# Antibody substitutions against a ubiquinone biosynthesis O-methyltransferase

The target is a bacterial ubiquinone biosynthesis O-methyltransferase: MNEKKSLDSEYFKDVYEANDDPWNFETSEYEAEKYAATILSLPRKHYENVLEIGCSIGVLTQLLAQKSTQLLAIDVSEKALNLAAKRCEKLSNTTFKKMNFPEELPDESYDLMMISEVAYYLSASDWQFAIFGLYERLLPEGNVVLVHWLPVVHDYPQTGDEVHNSFEKLMKDKMTNVFSTRAENYRIDVWAKS

The starting antibody Fv is: VH: QVQLVQSGAEVKKPGASVKVSCKGSGYTKTSLNMHWVRQAPGQRLEWIGEINLVTRETKYNQKFKGRVTLTVDISASTAYMELSSLRSEDTAVYYCARLDFDGPIFRLIWGQGTLVTVSS VL: DVVMTQSPLSLPVTPGEPASISCRSSQSLPPFLALLAFNWYLQKPGQSPQLLIYGVSKRFSGVPDRFSGSGSGTDFTLKISRVEAEDVGVYYCMQMVYGPPTFGQGTKVEIK

The site spans a helical face (Glu29 to Ser41, plus Leu63), a loop (Pro43 to Lys45) and strands that include Asn177 to Arg182 and Ala192. Antibody residues are marked VH or VL and numbered sequentially along each chain; unmarked residues belong to the target. All structures and binding effects here are computed, and confirming them would take experiments.

## 1. VH position 101

Does tyrosine in place of VH Phe101 make a stronger or a weaker candidate?

Weaker, by prediction. Tyrosine adds a hydroxyl to the ring, but neither design can be placed reliably on the target, so contacts cannot explain the loss. The starting design remains the current lead.

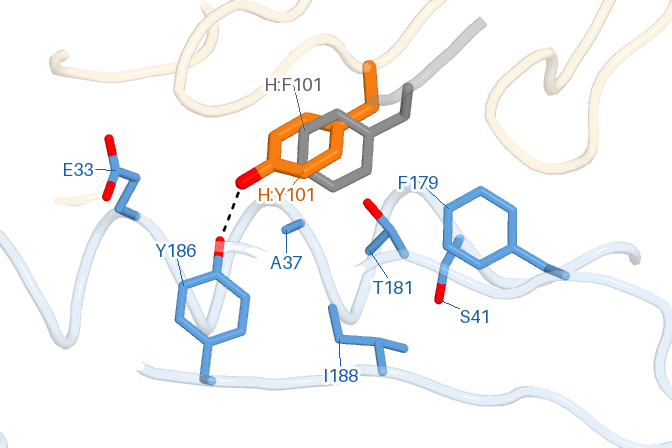
Tyrosine (orange) in place of VH Phe101 (gray), with target residues including Ala37, Phe179 and Thr181 in blue. The close-ups each come from a single predicted structure, whose polar contacts are dashed; the text follows the consensus of the predictions, so the two can differ.

## 2. VL position 36

What is the call on isoleucine in place of VL Leu36: keep, cut or indifferent?

Keep; predicted binding improves. The complex now has a well-defined arrangement, with the isoleucine against Glu33, Ala36 and Leu40. Branching nearer the backbone may fit this helical surface better. This mutant becomes the current lead.

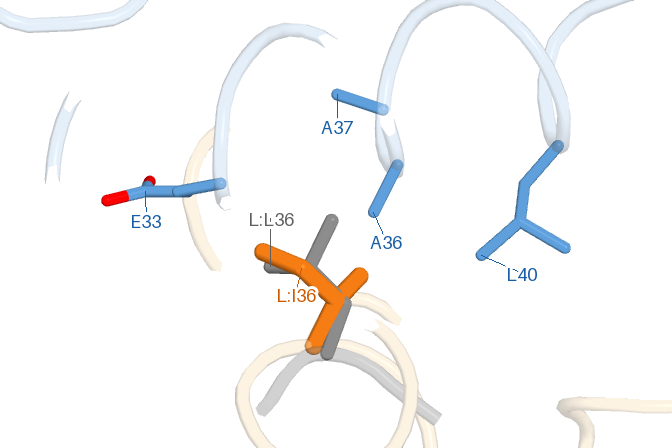
Isoleucine in place of VL Leu36, with Glu33, Ala36, Ala37 and Leu40.

## 3. VH positions 31 and 32

Tyrosine in place of VH Ser31 and asparagine in place of VH Leu32: good idea or bad?

Bad; modelled binding drops sharply. In the current lead, the serine only grazes Phe179, while the leucine rests against Ser41 and Phe179. The mutant has no dependable placement. Lost nonpolar packing or added bulk could be responsible.

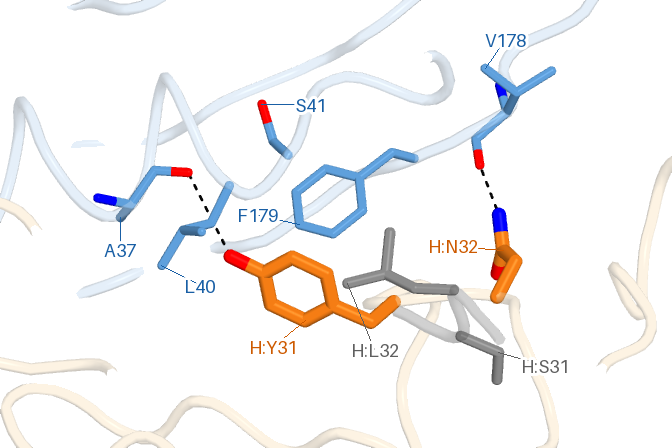
Tyrosine and asparagine in place of VH Ser31 and VH Leu32, with Ser41 and Phe179.

## 4. VH position 29

Can glycine in place of VH Lys29 be regarded as beneficial?

No, it is predicted to be highly detrimental. The lysine hydrogen-bonds to Asn177, lies against it and Phe179, and pairs its backbone with that of Ser180. With glycine, the binding arrangement becomes uncertain, plausibly because the side chain is gone and the backbone looser.

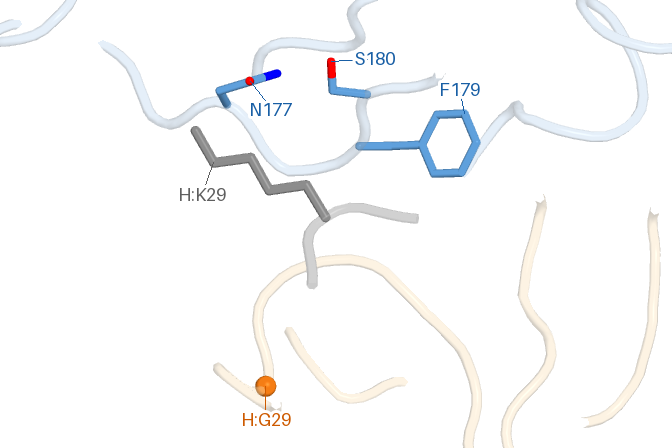
Glycine in place of VH Lys29, overlaid on the earlier design's pose, with Asn177, Phe179 and Ser180.

## 5. VH position 101

With VL Ile36 present, is tyrosine in place of VH Phe101 a stronger or a weaker choice?

Far weaker, the prediction says. The phenylalanine nestles against Ala37, Phe179 and Thr181, and its backbone hydrogen-bonds to Thr181. The mutant finds no clear position, suggesting that this largely nonpolar spot accommodates a hydroxyl poorly.

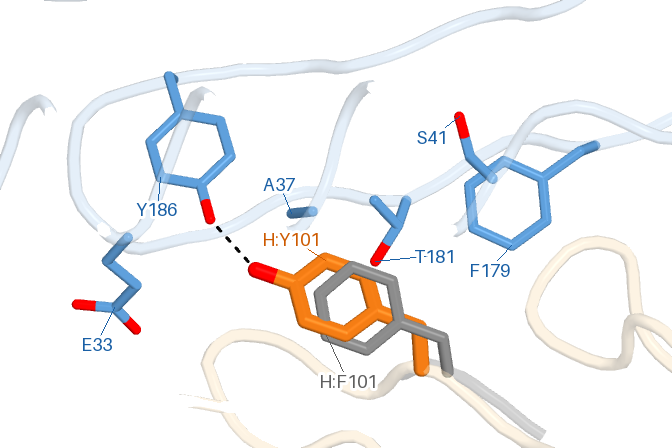
Tyrosine in place of VH Phe101, with Ala37, Ser41, Phe179 and Thr181.

## 6. VL position 99

Aspartate in place of VL Gly99: keep, cut or indifferent?

Keep; computed binding improves. Glycine makes no consistent contact with the target, whereas aspartate lies against Lys45 and forms a salt bridge with it. That charge pairing probably explains the gain, and the substitution joins the current lead.

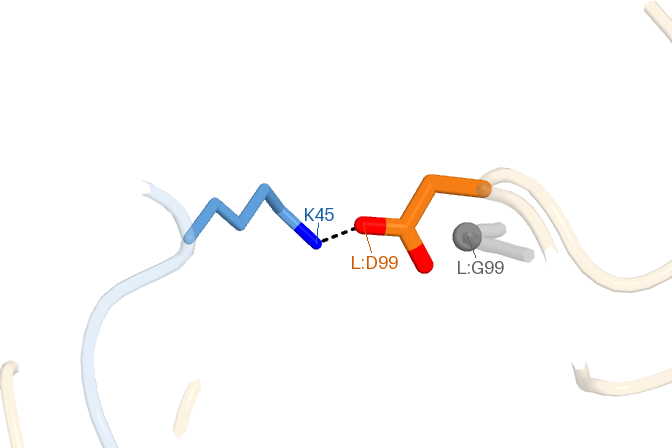
Aspartate in place of VL Gly99, with Lys45.

## 7. VH positions 54 and 101

Is it a good or a bad idea to put tyrosine in place of VH Val54 and leucine in place of VH Phe101?

Bad; expected binding falls steeply. The valine sits against Pro43 and Val178, and the phenylalanine against Ala37, Phe179 and Thr181. With both patches reshaped, the antibody cannot be positioned confidently, and neither substitution can be blamed alone.

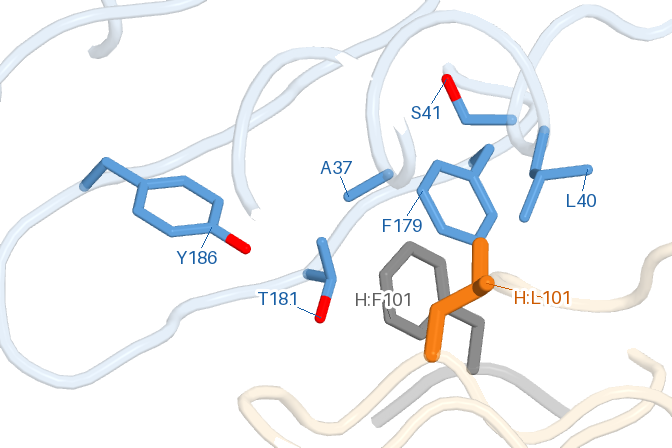
Leucine in place of VH Phe101, with Ala37, Phe179 and Thr181.

## 8. VH position 29

Does arginine in place of VH Lys29 benefit engagement of the target?

No, it is computed to be detrimental. Arginine keeps the hydrogen bonds to Asn177 and Ser180 and adds a salt bridge to Glu168, but loses the packing against Phe179. That packing may be worth more than the new charge pair.

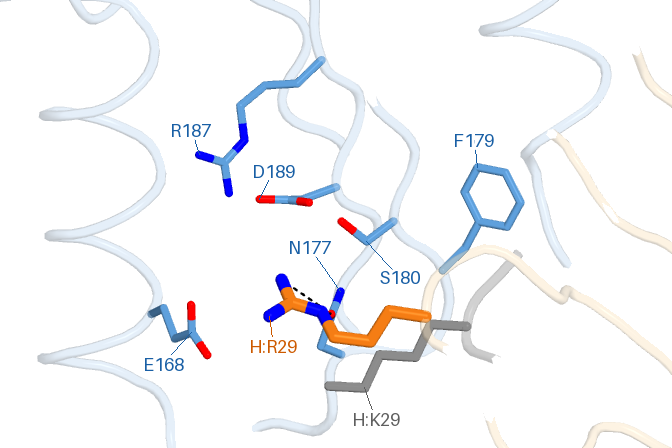
Arginine in place of VH Lys29, with Glu168, Asn177, Phe179 and Ser180.

## 9. VH positions 52 and 101, VL position 36

Would leucine in place of both VH Asn52 and VH Phe101, plus valine in place of VL Ile36, give a stronger or a weaker candidate?

Weaker, as modelled. VH Leu52 trades a hydrogen bond to the Pro43 backbone for contact with Lys45. VH Leu101 still meets Ala37 and Phe179 and keeps its backbone bond to Thr181, but stops packing against that threonine. VL Val36 no longer reaches Glu33. Together, these losses seem to outweigh the gains, which include VH Leu32 meeting Ser41.

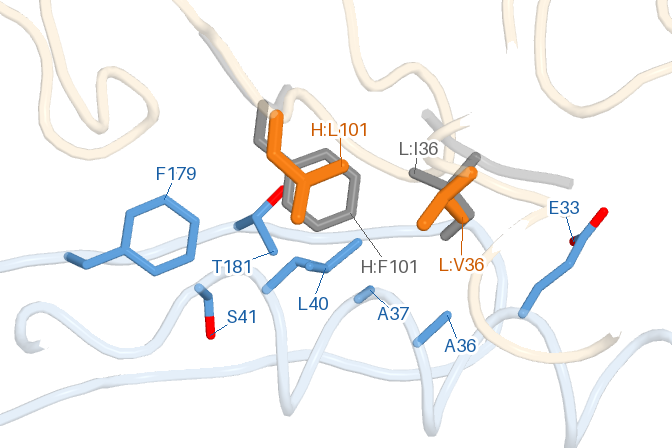
Leucine in place of VH Phe101 and valine in place of VL Ile36, with Glu33, Leu40, Phe179 and Thr181.

## 10. VH position 33

Should glutamine in place of VH Asn33 be kept, cut or treated with indifference?

Kept; predicted binding improves, making this the current lead. Asparagine has no stable target contact, and the longer glutamine only brushes Lys45. So faint a contact does not really explain the gain.

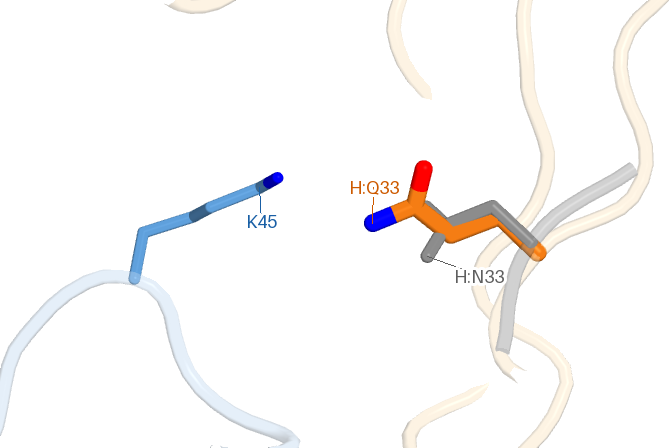
Glutamine in place of VH Asn33, with Lys45.

## 11. VL position 58

Asparagine in place of VL Lys58: good idea or bad for binding?

Bad; computed binding drops a long way. The lysine forms a salt bridge with Glu33, which short, neutral asparagine cannot reproduce. The mutant's placement becomes unreliable, suggesting that this bridge helps anchor VL on the helix.

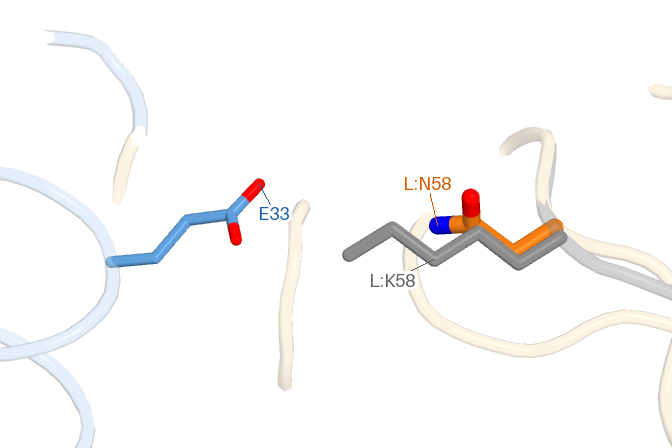
Asparagine in place of VL Lys58, overlaid on the earlier design's pose, with Glu33.

## 12. VH positions 30 and 31

Can histidine in place of VH Thr30, with glutamate in place of VH Ser31, be considered beneficial?

No, the pair is predicted to be detrimental. Before and after, both positions skim Phe179, and VH position 30 also skims Ser180. Elsewhere, VL Ile36 gains contact with Ala37. These contacts leave the loss unexplained.

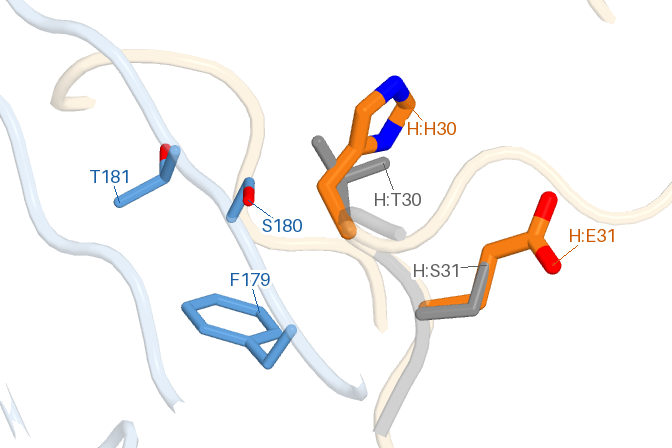
Histidine and glutamate in place of VH Thr30 and VH Ser31, with Phe179, Ser180 and Thr181.

## 13. VH position 54

On its own, does tyrosine in place of VH Val54 strengthen or weaken the candidate?

It weakens predicted binding. The ring keeps contact with Val178 and reaches Thr176 and Ala192, but gives up Pro43. In this background the exchange apparently does not pay, even though VL Ile36 picks up Ala37.

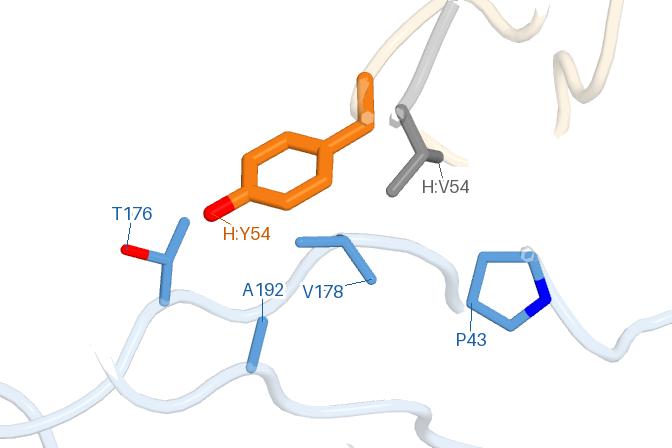
Tyrosine in place of VH Val54, with Pro43, Thr176, Val178 and Ala192.

## 14. VH positions 101 and 104

What is the call on methionine in place of VH Phe101 with glycine in place of VH Pro104: keep, cut or indifferent?

Keep; modelled binding improves. Methionine retains Ala37, Phe179 and the backbone bond to Thr181, while exchanging packing against Thr181 for Leu40 and Ser41. Where proline only grazes Ala183, glycine makes a backbone hydrogen bond to Thr181. VL Ile36 also gains Ala37. Flexibility in the side chain, the backbone or both may improve the fit. Both substitutions enter the current lead.

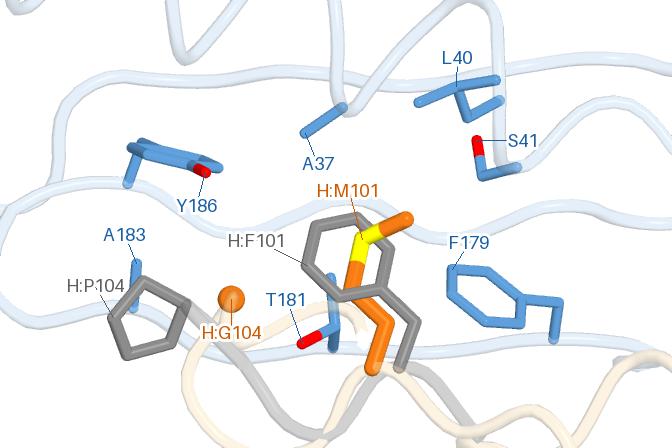
Methionine and glycine in place of VH Phe101 and VH Pro104, with Leu40, Ser41, Phe179 and Thr181.

## 15. VH position 54, VL positions 30 and 32

Tyrosine in place of VH Val54, aspartate in place of VL Pro30 and isoleucine in place of VL Phe32: good idea or bad?

Good; predicted affinity rises, and all three are kept. VL Ile32 holds Ala32 and Leu63 and adds Ala36, while VL Leu35 gains Ala32. VL Asp30 brushes Leu63, where proline has no lasting contact. VH Tyr54 meets Val178 and Ala192, but both VH positions 54 and 55 lose Pro43. Since tyrosine alone fares worse in mutant 13, the VL pair may supply the gain, although the background has also changed.

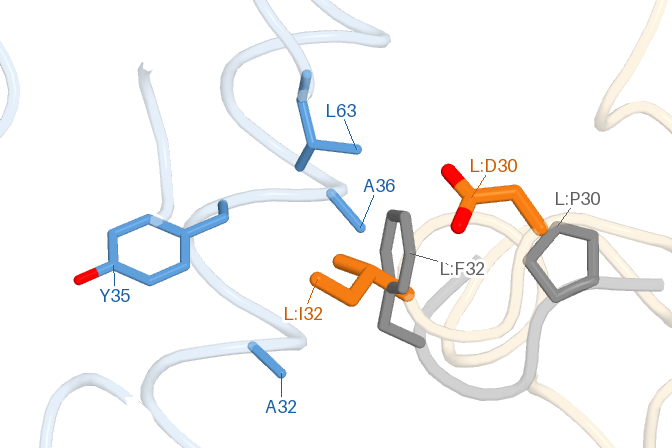
Isoleucine and aspartate in place of VL Phe32 and VL Pro30, with Ala32, Tyr35, Ala36 and Leu63.

## What the target wants

Mutant 15 is the best overall, with predicted binding far above that of the start: VH: QVQLVQSGAEVKKPGASVKVSCKGSGYTKTSLQMHWVRQAPGQRLEWIGEINLYTRETKYNQKFKGRVTLTVDISASTAYMELSSLRSEDTAVYYCARLDMDGGIFRLIWGQGTLVTVSS VL: DVVMTQSPLSLPVTPGEPASISCRSSQSLDPILALIAFNWYLQKPGQSPQLLIYGVSKRFSGVPDRFSGSGSGTDFTLKISRVEAEDVGVYYCMQMVYDPPTFGQGTKVEIK

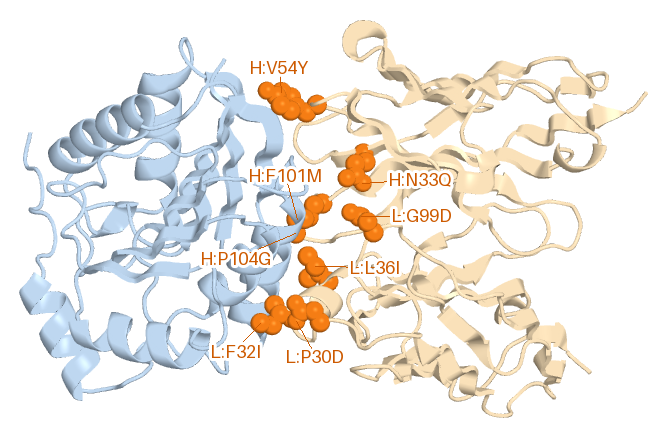
The final complex, with the target pale blue, the binder pale orange and side chains that differ from the start as orange spheres.

On the helical face, the predictions favor nonpolar packing from VL Ile32, VL Leu33, VL Leu35, VL Ile36 and VH Phe106. They also favor complementary charges: VL Lys58 for Glu33, and VL Asp99 with VH Glu50 for Lys45. Nearby, VH Asn52 hydrogen-bonds to the Pro43 backbone, and glutamine is preferred to asparagine at VH position 33.

Between helix and strand, the best design uses the nonpolar side chains of VH Leu32 and VH Met101. The backbones of VH Met101, VH Gly103 and VH Gly104 bond to Thr181, while VH Lys29 spans Asn177, Phe179 and Ser180.

The predictions argue against tyrosine at VH position 101, glycine or arginine at VH position 29, and asparagine at VL position 58. Replacing VH Leu32 or VH Asn52, or putting leucine at VH position 101, is suspect but tested only in combination. VH Tyr54 is tolerated in the best design, with no demonstrated benefit of its own.